A tyrosine stands on one of the target's helices with a phenylalanine a turn away, forming an aromatic patch bordered by arginines and acidic side chains. The target is an ATP-binding protein from the Terrabacteria group, possibly a single domain of it, and the binder is a helical miniprotein of 69 residues. Every structure and every statement about binding here comes from computational prediction, not measurement.

Target sequence: MAQDRITLTVPSRPEYAKTVRMTAAAIVSRTSLPYDEVDDIRIAAEELFVYACDHSPHEGEVEVEFLIDESNVQIRATLGDAARVADEDAERRAAYATFILGAVCDHFEMSSDDRGTHLTVIKNLPEDQGATESNDGEG

Starting binder: DEALKALIEEIKEELEEIKKTGDLARAEKLYKALKKHAFENPEIAKVFEDYKKKLGEIKQKHRKKAEKN

Predicted complex (target, then binder):
Amino acid sequence: MAQDRITLTVPSRPEYAKTVRMTAAAIVSRTSLPYDEVDDIRIAAEELFVYACDHSPHEGEVEVEFLIDESNVQIRATLGDAARVADEDAERRAAYATFILGAVCDHFEMSSDDRGTHLTVIKNLPEDQGATESNDGEG
Amino acid sequence: DEALKALIEEIKEELEEIKKTGDLARAEKLYKALKKHAFENPEIAKVFEDYKKKLGEIKQKHRKKAEKN
Repeated sequence: MAQDRITLTVPSRPEYAKTVRMTAAAIVSRTSLPYDEVDDIRIAAEELFVYACDHSPHEGEVEVEFLIDESNVQIRATLGDAARVADEDAERRAAYATFILGAVCDHFEMSSDDRGTHLTVIKNLPEDQGATESNDGEG
Repeated sequence: DEALKALIEEIKEELEEIKKTGDLARAEKLYKALKKHAFENPEIAKVFEDYKKKLGEIKQKHRKKAEKN
């Protein structure tokens, strides 16, 4: 199956975080994903958006892309060229966001190109039940 | 190091907010993250064990309030 791309442009304000979470749920509900994977993706989308808001101006926008195929779901937030938020609370929130994203996603990275700075998370989808990372319940 | 210390401090602050508000959704999110990272970081594993004890107390307190309402 070819990769689907859905792009959501949202004001960079935290009150829209729930909207992003609900949109992520709706987008992946069209797949045959287990509920735990859908829950992880909803959490990832919300945390990613909040991170983007902390590093974007209040009057700006955040572009959130969902890239979906048989192998994974990728969520990508594009941060504009706006002035950075120089705030100790933002730095601590970023550490916490990274901690959460590391638990619900298989890969997390930040990159930059001509379009700006991108924060990407990837959740690998089970191909057959042996494809996922170690089961939490067997810990 | 400094990044891990900052993270643990933020986790402690999040726990205090959860205790104050009884916000179970925030509690479950933190639980999932601590559980996952505990396998790879002994300091996080220690925090997770303490958190499990406190989470039980938080859930019991929240359940009693819901039963009254």

The aromatic pair is Y96 and F99 of the target. From the binder's first helix, L7, I11 and E14 lie against this pair, while E10 forms a salt bridge with target R92. From its second helix, L30, A33, L34 and H37 also meet the pair, and K29 and K32 reach the target's acidic residues. Each variant is built on the template, the best design so far, and compared with it. Mutations are always in the binder, and the partners they touch belong to the target.

What E13→D, E14→D and K36→R do to predicted binding is weaken it. D13 gains a salt bridge with R92 and D14 a hydrogen bond to Y96, while R36 trades contact with A103 for a hydrogen bond to the G102 backbone. These polar gains may not repay the cost of aspartate, a poor helix former.

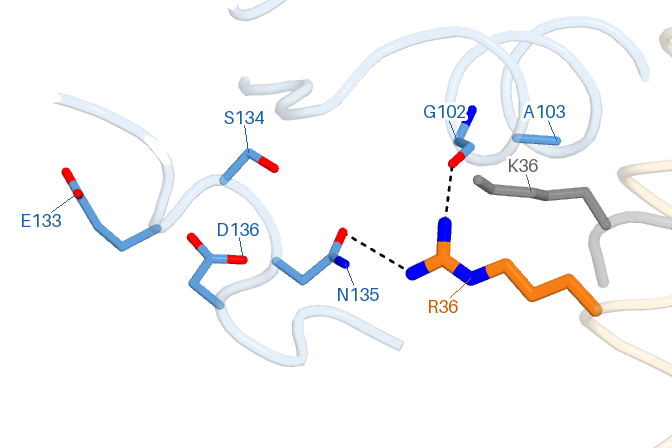
K36→R beside target G102 and A103, with the old side chain in gray, the new one in orange and target residues in blue. Each close-up shows one of several predicted models, with close polar atoms joined by dashes; a bond that most other predictions lack is treated as absent in the text.

The binder is next altered by L7→I, E9→Q and E10→N, and its predicted grip stays about as it was. Isoleucine meets F99 as leucine did, and position 9 has no steady partner either way. N10 gives up the R92 salt bridge but bonds to that residue's backbone, which may compensate. The template is unchanged.

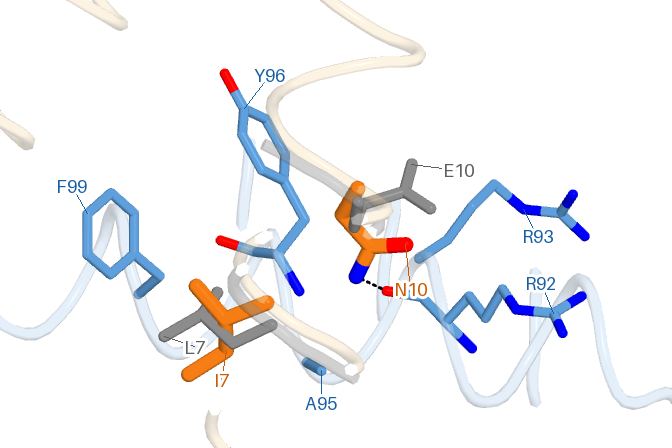
E10→N and L7→I near target R92, Y96 and F99.

Given E14→Q, K36→L and H37→N, the model expects improved binding. Q14 stays against Y96, L36 offers A103 a fully nonpolar neighbour, and N37 still touches F99, though without histidine's backbone hydrogen bond. Elsewhere, binder L7 extends to A95 and Y96, and binder D23 pairs with R21. Binder K29 leaves E47 and I100, and binder K32 leaves D39. The gain may come from this resettling, but no single mutation can be credited. All three enter the template.

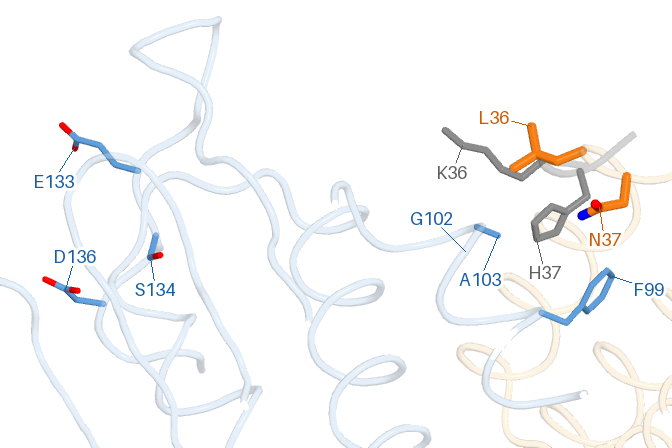
H37→N and K36→L near target F99, G102 and A103.

The effect of L7→W, E10→Y, A25→Q and L34→W is to weaken predicted binding greatly. The model cannot place this variant reliably, so its contacts are unknown. Both leucines rested against F99, where tryptophan may be too bulky, and tyrosine cannot reproduce the charge pairing of E10 with R92.

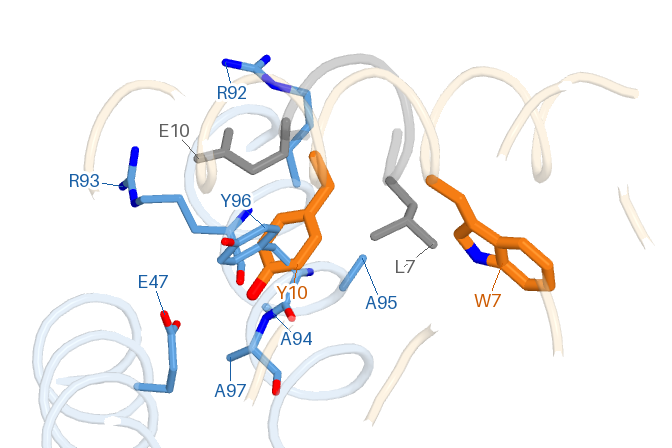
E10→Y and L7→W, laid onto the template's pose, near target R92, A95 and Y96.

With Q14→D, K29→R, N37→H and E57→K, the predicted grip loosens sharply and the binding arrangement becomes uncertain. In the template, K29 bridges to target D36 and D40, bonds to the D36 backbone and lies along D39, I43 and V104. Arginine keeps the charge but may fit this niche poorly. Aspartate also shortens the side chain facing Y96, whereas position 57 had no steady partner to lose.

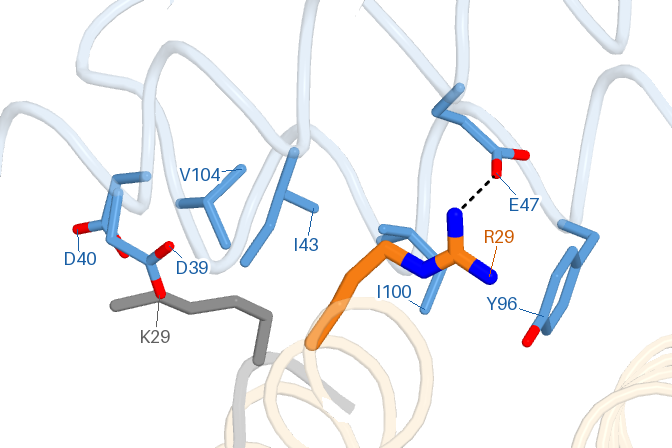
K29→R among target D39, D40, I43 and V104.

Given I11→F, D23→Y and A25→K, the model expects much diminished binding and offers no dependable complex. Tyrosine removes the loop's salt bridge with R21, and lysine brings positive charge near R21 and R42. Phenylalanine may also crowd the space I11 occupied beside Y96 and F99.

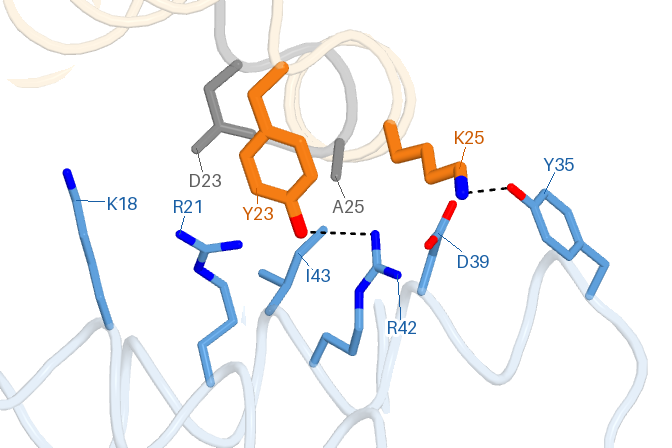
A25→K and D23→Y near target R21, R42 and I43.

What E10→V, A25→V, R26→I and L30→I do is weaken predicted binding severely. V10 still touches R92 and Y96 but cannot form a salt bridge. I26 loses the arginine's bridges to E46 and E47 and finds no steady partner. V25 meets R21 instead of I43, I30 keeps Y96 but not I100, and binder D23 parts from R21. The loss of charge pairing on both helices and the loop is a plausible cause.

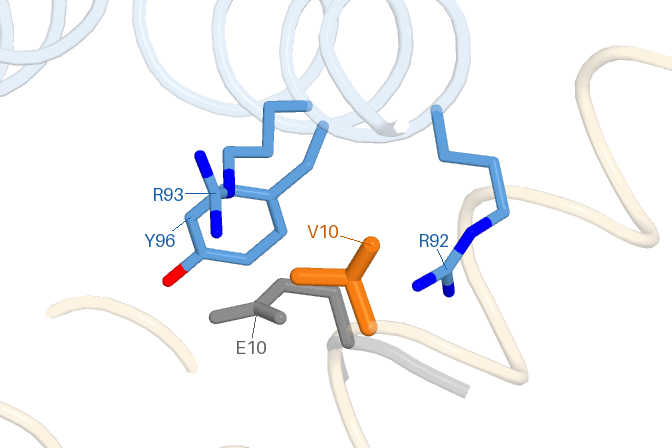
E10→V beside target R92, R93 and Y96.

Altered by L7→F, A25→I, K29→M and L30→K, the binder has a far looser predicted grip and no trustworthy placement. Methionine resembles lysine in shape but lacks the charge that engaged target D36 and D40. Lysine at position 30, conversely, puts a charge where leucine lay against Y96 and I100. The enlargements at positions 7 and 25 cannot be judged separately.

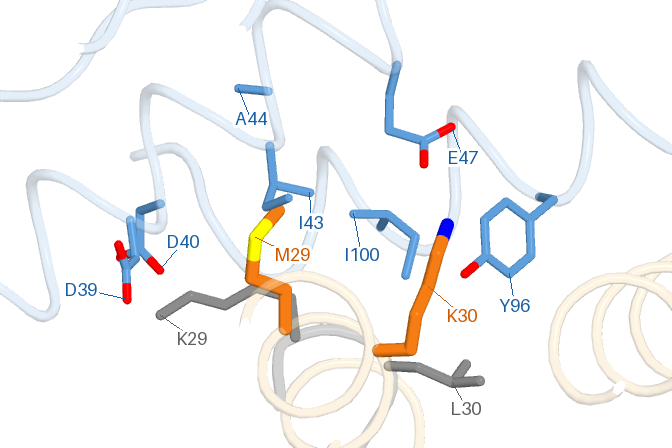
K29→M and L30→K, laid onto the template's pose, near target D40, I43, Y96 and I100.

For Q14→V, R26→K, K29→P and L30→F, the model expects much poorer binding and leaves the complex unresolved. Proline removes the salt bridges of K29 and probably distorts the second helix, since it cannot donate a backbone hydrogen bond. That could mask any effect of the milder change at position 26 or of the reshaped side chains facing Y96.

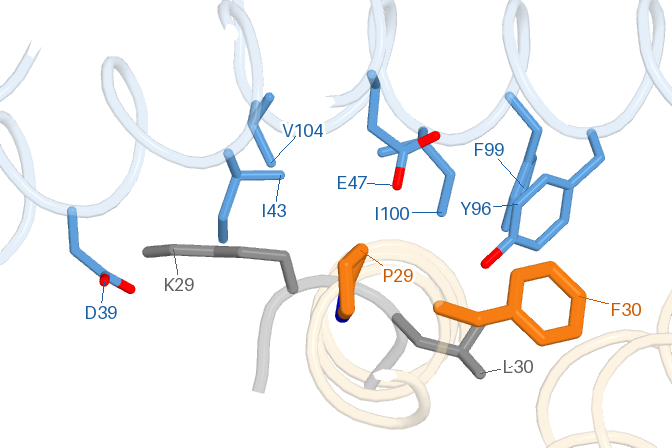
K29→P and L30→F near target D39, I43, Y96 and I100.

Together, D23→Q, K29→A and A33→N weaken predicted binding markedly, again without a reliable structure. The first two remove the charges that paired with target R21, D36 and D40. The third puts a polar amide where a methyl group sat against F99 and I100, a surface with little to offer it.

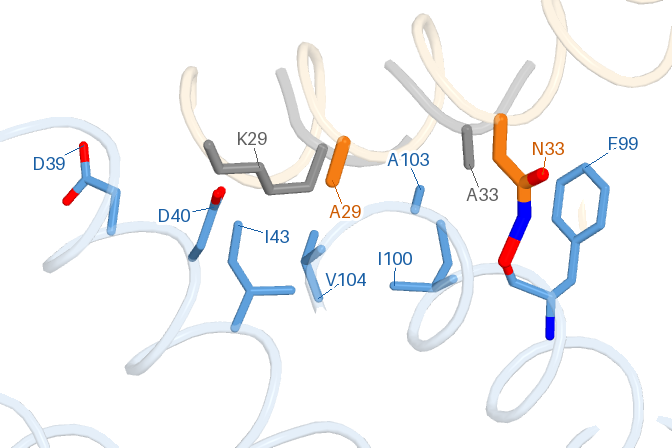
K29→A and A33→N near target D40, F99 and I100.

When the binder takes E9→T, E10→Y, A25→R and A33→L, its predicted grip is greatly loosened and its position unclear. E9 only grazed R92, but E10 formed a salt bridge with it. Arginine at position 25 could be repelled by target R21 and R42, and leucine may not fit where A33 approached F99.

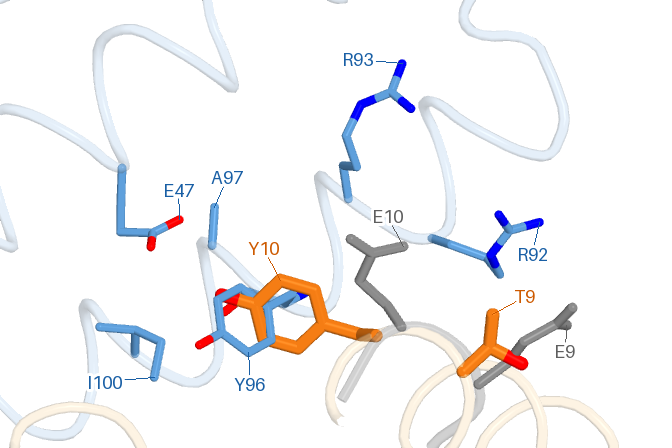
E10→Y and E9→T, laid onto the template's pose, near target R92, R93 and Y96.

Given A6→L, E13→I, A25→I and L30→V, the model expects stronger binding. L6 adds E91 to its contact with R92, and I13 reaches R92 where glutamate had no steady partner. I25 spreads from I43 onto D39 and R42. Charged side chains have hydrocarbon stems, and covering these may explain the gain. V30 keeps Y96 but releases I100, and binder R26 gains a hydrogen bond to Y96. Binder I11 loses F99, and binder A33 loses I100. All four mutations are carried forward. A25→I also appeared in a much weaker variant, so it does not ensure a gain by itself.

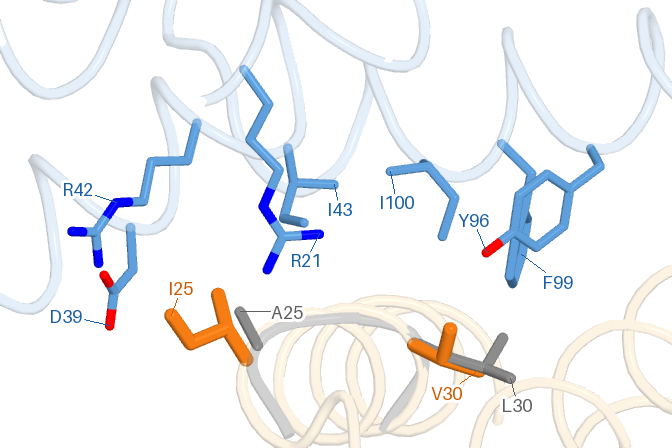
A25→I and L30→V near target D39, R42, I43 and Y96.

What L6→Y, L7→Y and L36→V do to predicted binding is reduce it sharply. Both tyrosines keep the partners of the leucines they replace, while the shorter V36 no longer reaches A103. That one loss does not obviously account for so large a drop.

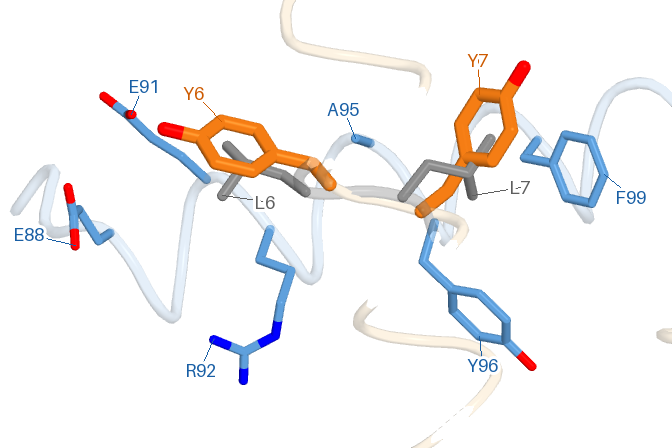
L7→Y and L6→Y near target E91, R92, A95, Y96 and F99.

The binder is altered by L7→Y, I25→M, R26→D and A33→V, and its predicted grip slackens considerably. D26 forfeits the bridges to E46 and E47 and the bond to Y96, pairing with K18 but sitting close to the like charge of E46. Y7 loses A95, M25 moves to R21, and V33 exchanges F99 for I100. Binder K29 swings from target D36 to E46 and E47, suggesting that the second helix has slipped.

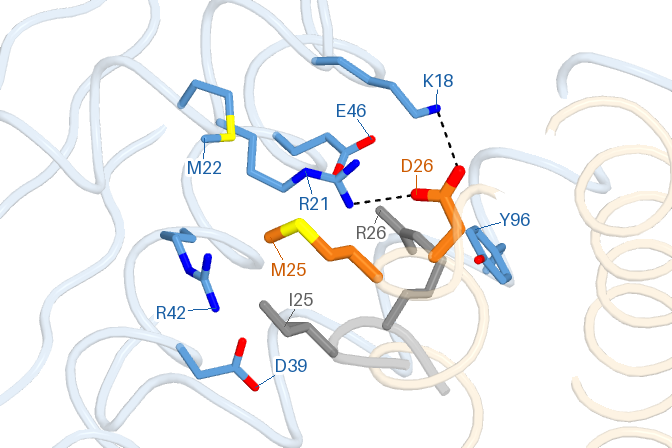
R26→D and I25→M near target K18, R21, R42 and E46.

Given L6→E, V30→A, A33→S and L34→M, the model expects far weaker binding and cannot settle on an arrangement. Glutamate replaces a leucine beside the acidic E91. The other mutations shrink, polarize or loosen the side chains covering Y96 and F99, plausibly eroding the nonpolar centre of the interface.

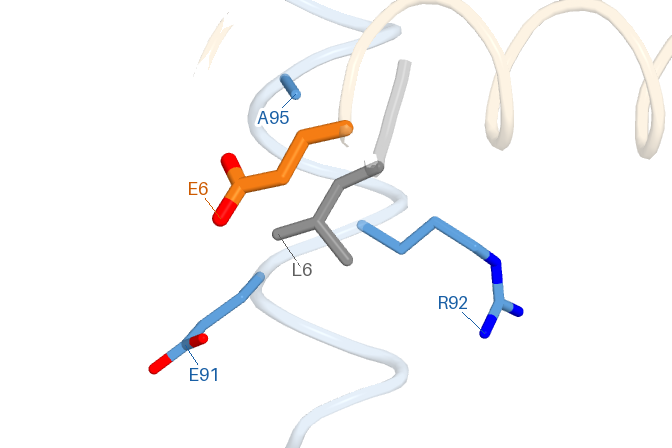
L6→E, laid onto the template's pose, near target E91, R92 and A95.

The combination of L6→E, E10→Y, R26→H and K29→F weakens predicted binding drastically, leaving no credible complex. Histidine is mostly neutral and the other two rings are uncharged, so the salt bridges to target R92, E46, E47, D36 and D40 are presumably forfeited together.

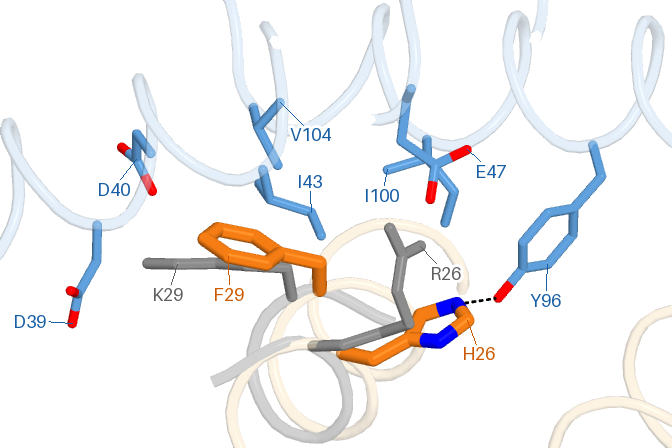
K29→F and R26→H near target D40, I43, E47 and Y96.

With L6→M, E9→I, E10→D and I13→L, the predicted grip is much looser and the docking uncertain. All four original residues touched R92, and three of the replacements are chemically mild. The fit around this arginine may depend closely on shape, although the former contacts do not single out a cause.

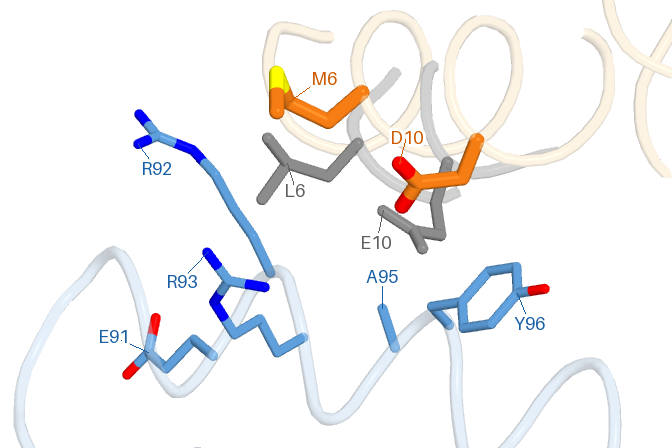
E10→D and L6→M near target E91, R92 and Y96.

Given I13→E, L36→K and N37→H, all returns to starting residues, the model expects diminished binding. E13 lets go of R92, binder E9 does likewise, and binder L6 loses E91. K36 keeps A103 and adds a bond to the G102 backbone, while H37 still meets F99. Thinner coverage around R92 is a reasonable explanation.

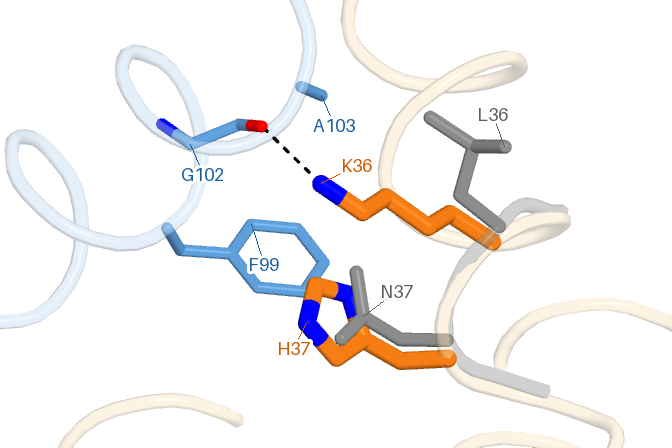
L36→K and N37→H near target F99, G102 and A103.

The best design overall carries A6→L, E13→I, E14→Q, A25→I, L30→V, K36→L and H37→N. It is predicted to bind far better than the starting binder, with a confidently modelled interface.

Final binder: DEALKLLIEEIKIQLEEIKKTGDLIRAEKVYKALKLNAFENPEIAKVFEDYKKKLGEIKQKHRKKAEKN

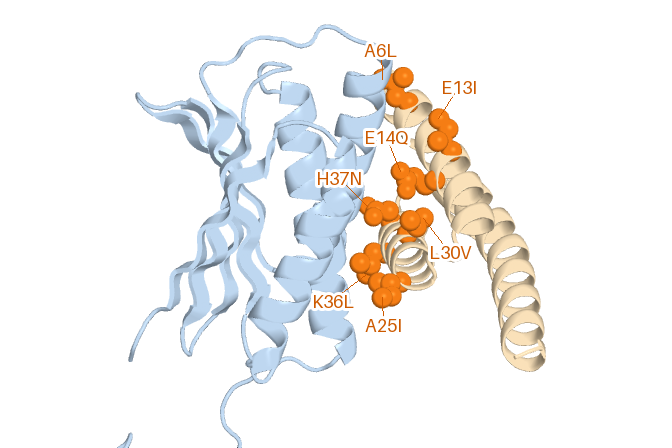
The final complex, with the target in pale blue, the binder in pale orange and side chains that differ from the start as orange spheres.

Since mutations always came in groups, preferences at single positions remain inferences. The predictions favor covering target Y96 and F99 with modest nonpolar side chains at binder positions 7, 11, 30 and 34, alanine at 33, and neutral amides at 14 and 37. At the margins they favor leucine or isoleucine: binder 6 and 13 against R92, 25 against D39, R42 and I43, and 36 against A103.

Around this centre, the predictions favor complementary charges. Binder R26 pairs with target E46 and E47, binder K29 with target D36 and D40, binder D23 with target R21, and binder E10 with target R92, although asparagine was tolerated at position 10 in an earlier template. They disfavor aromatic rings at binder position 7 and any replacement tried for R26, K29 or A33, since every variant containing such a change is predicted to bind much more weakly.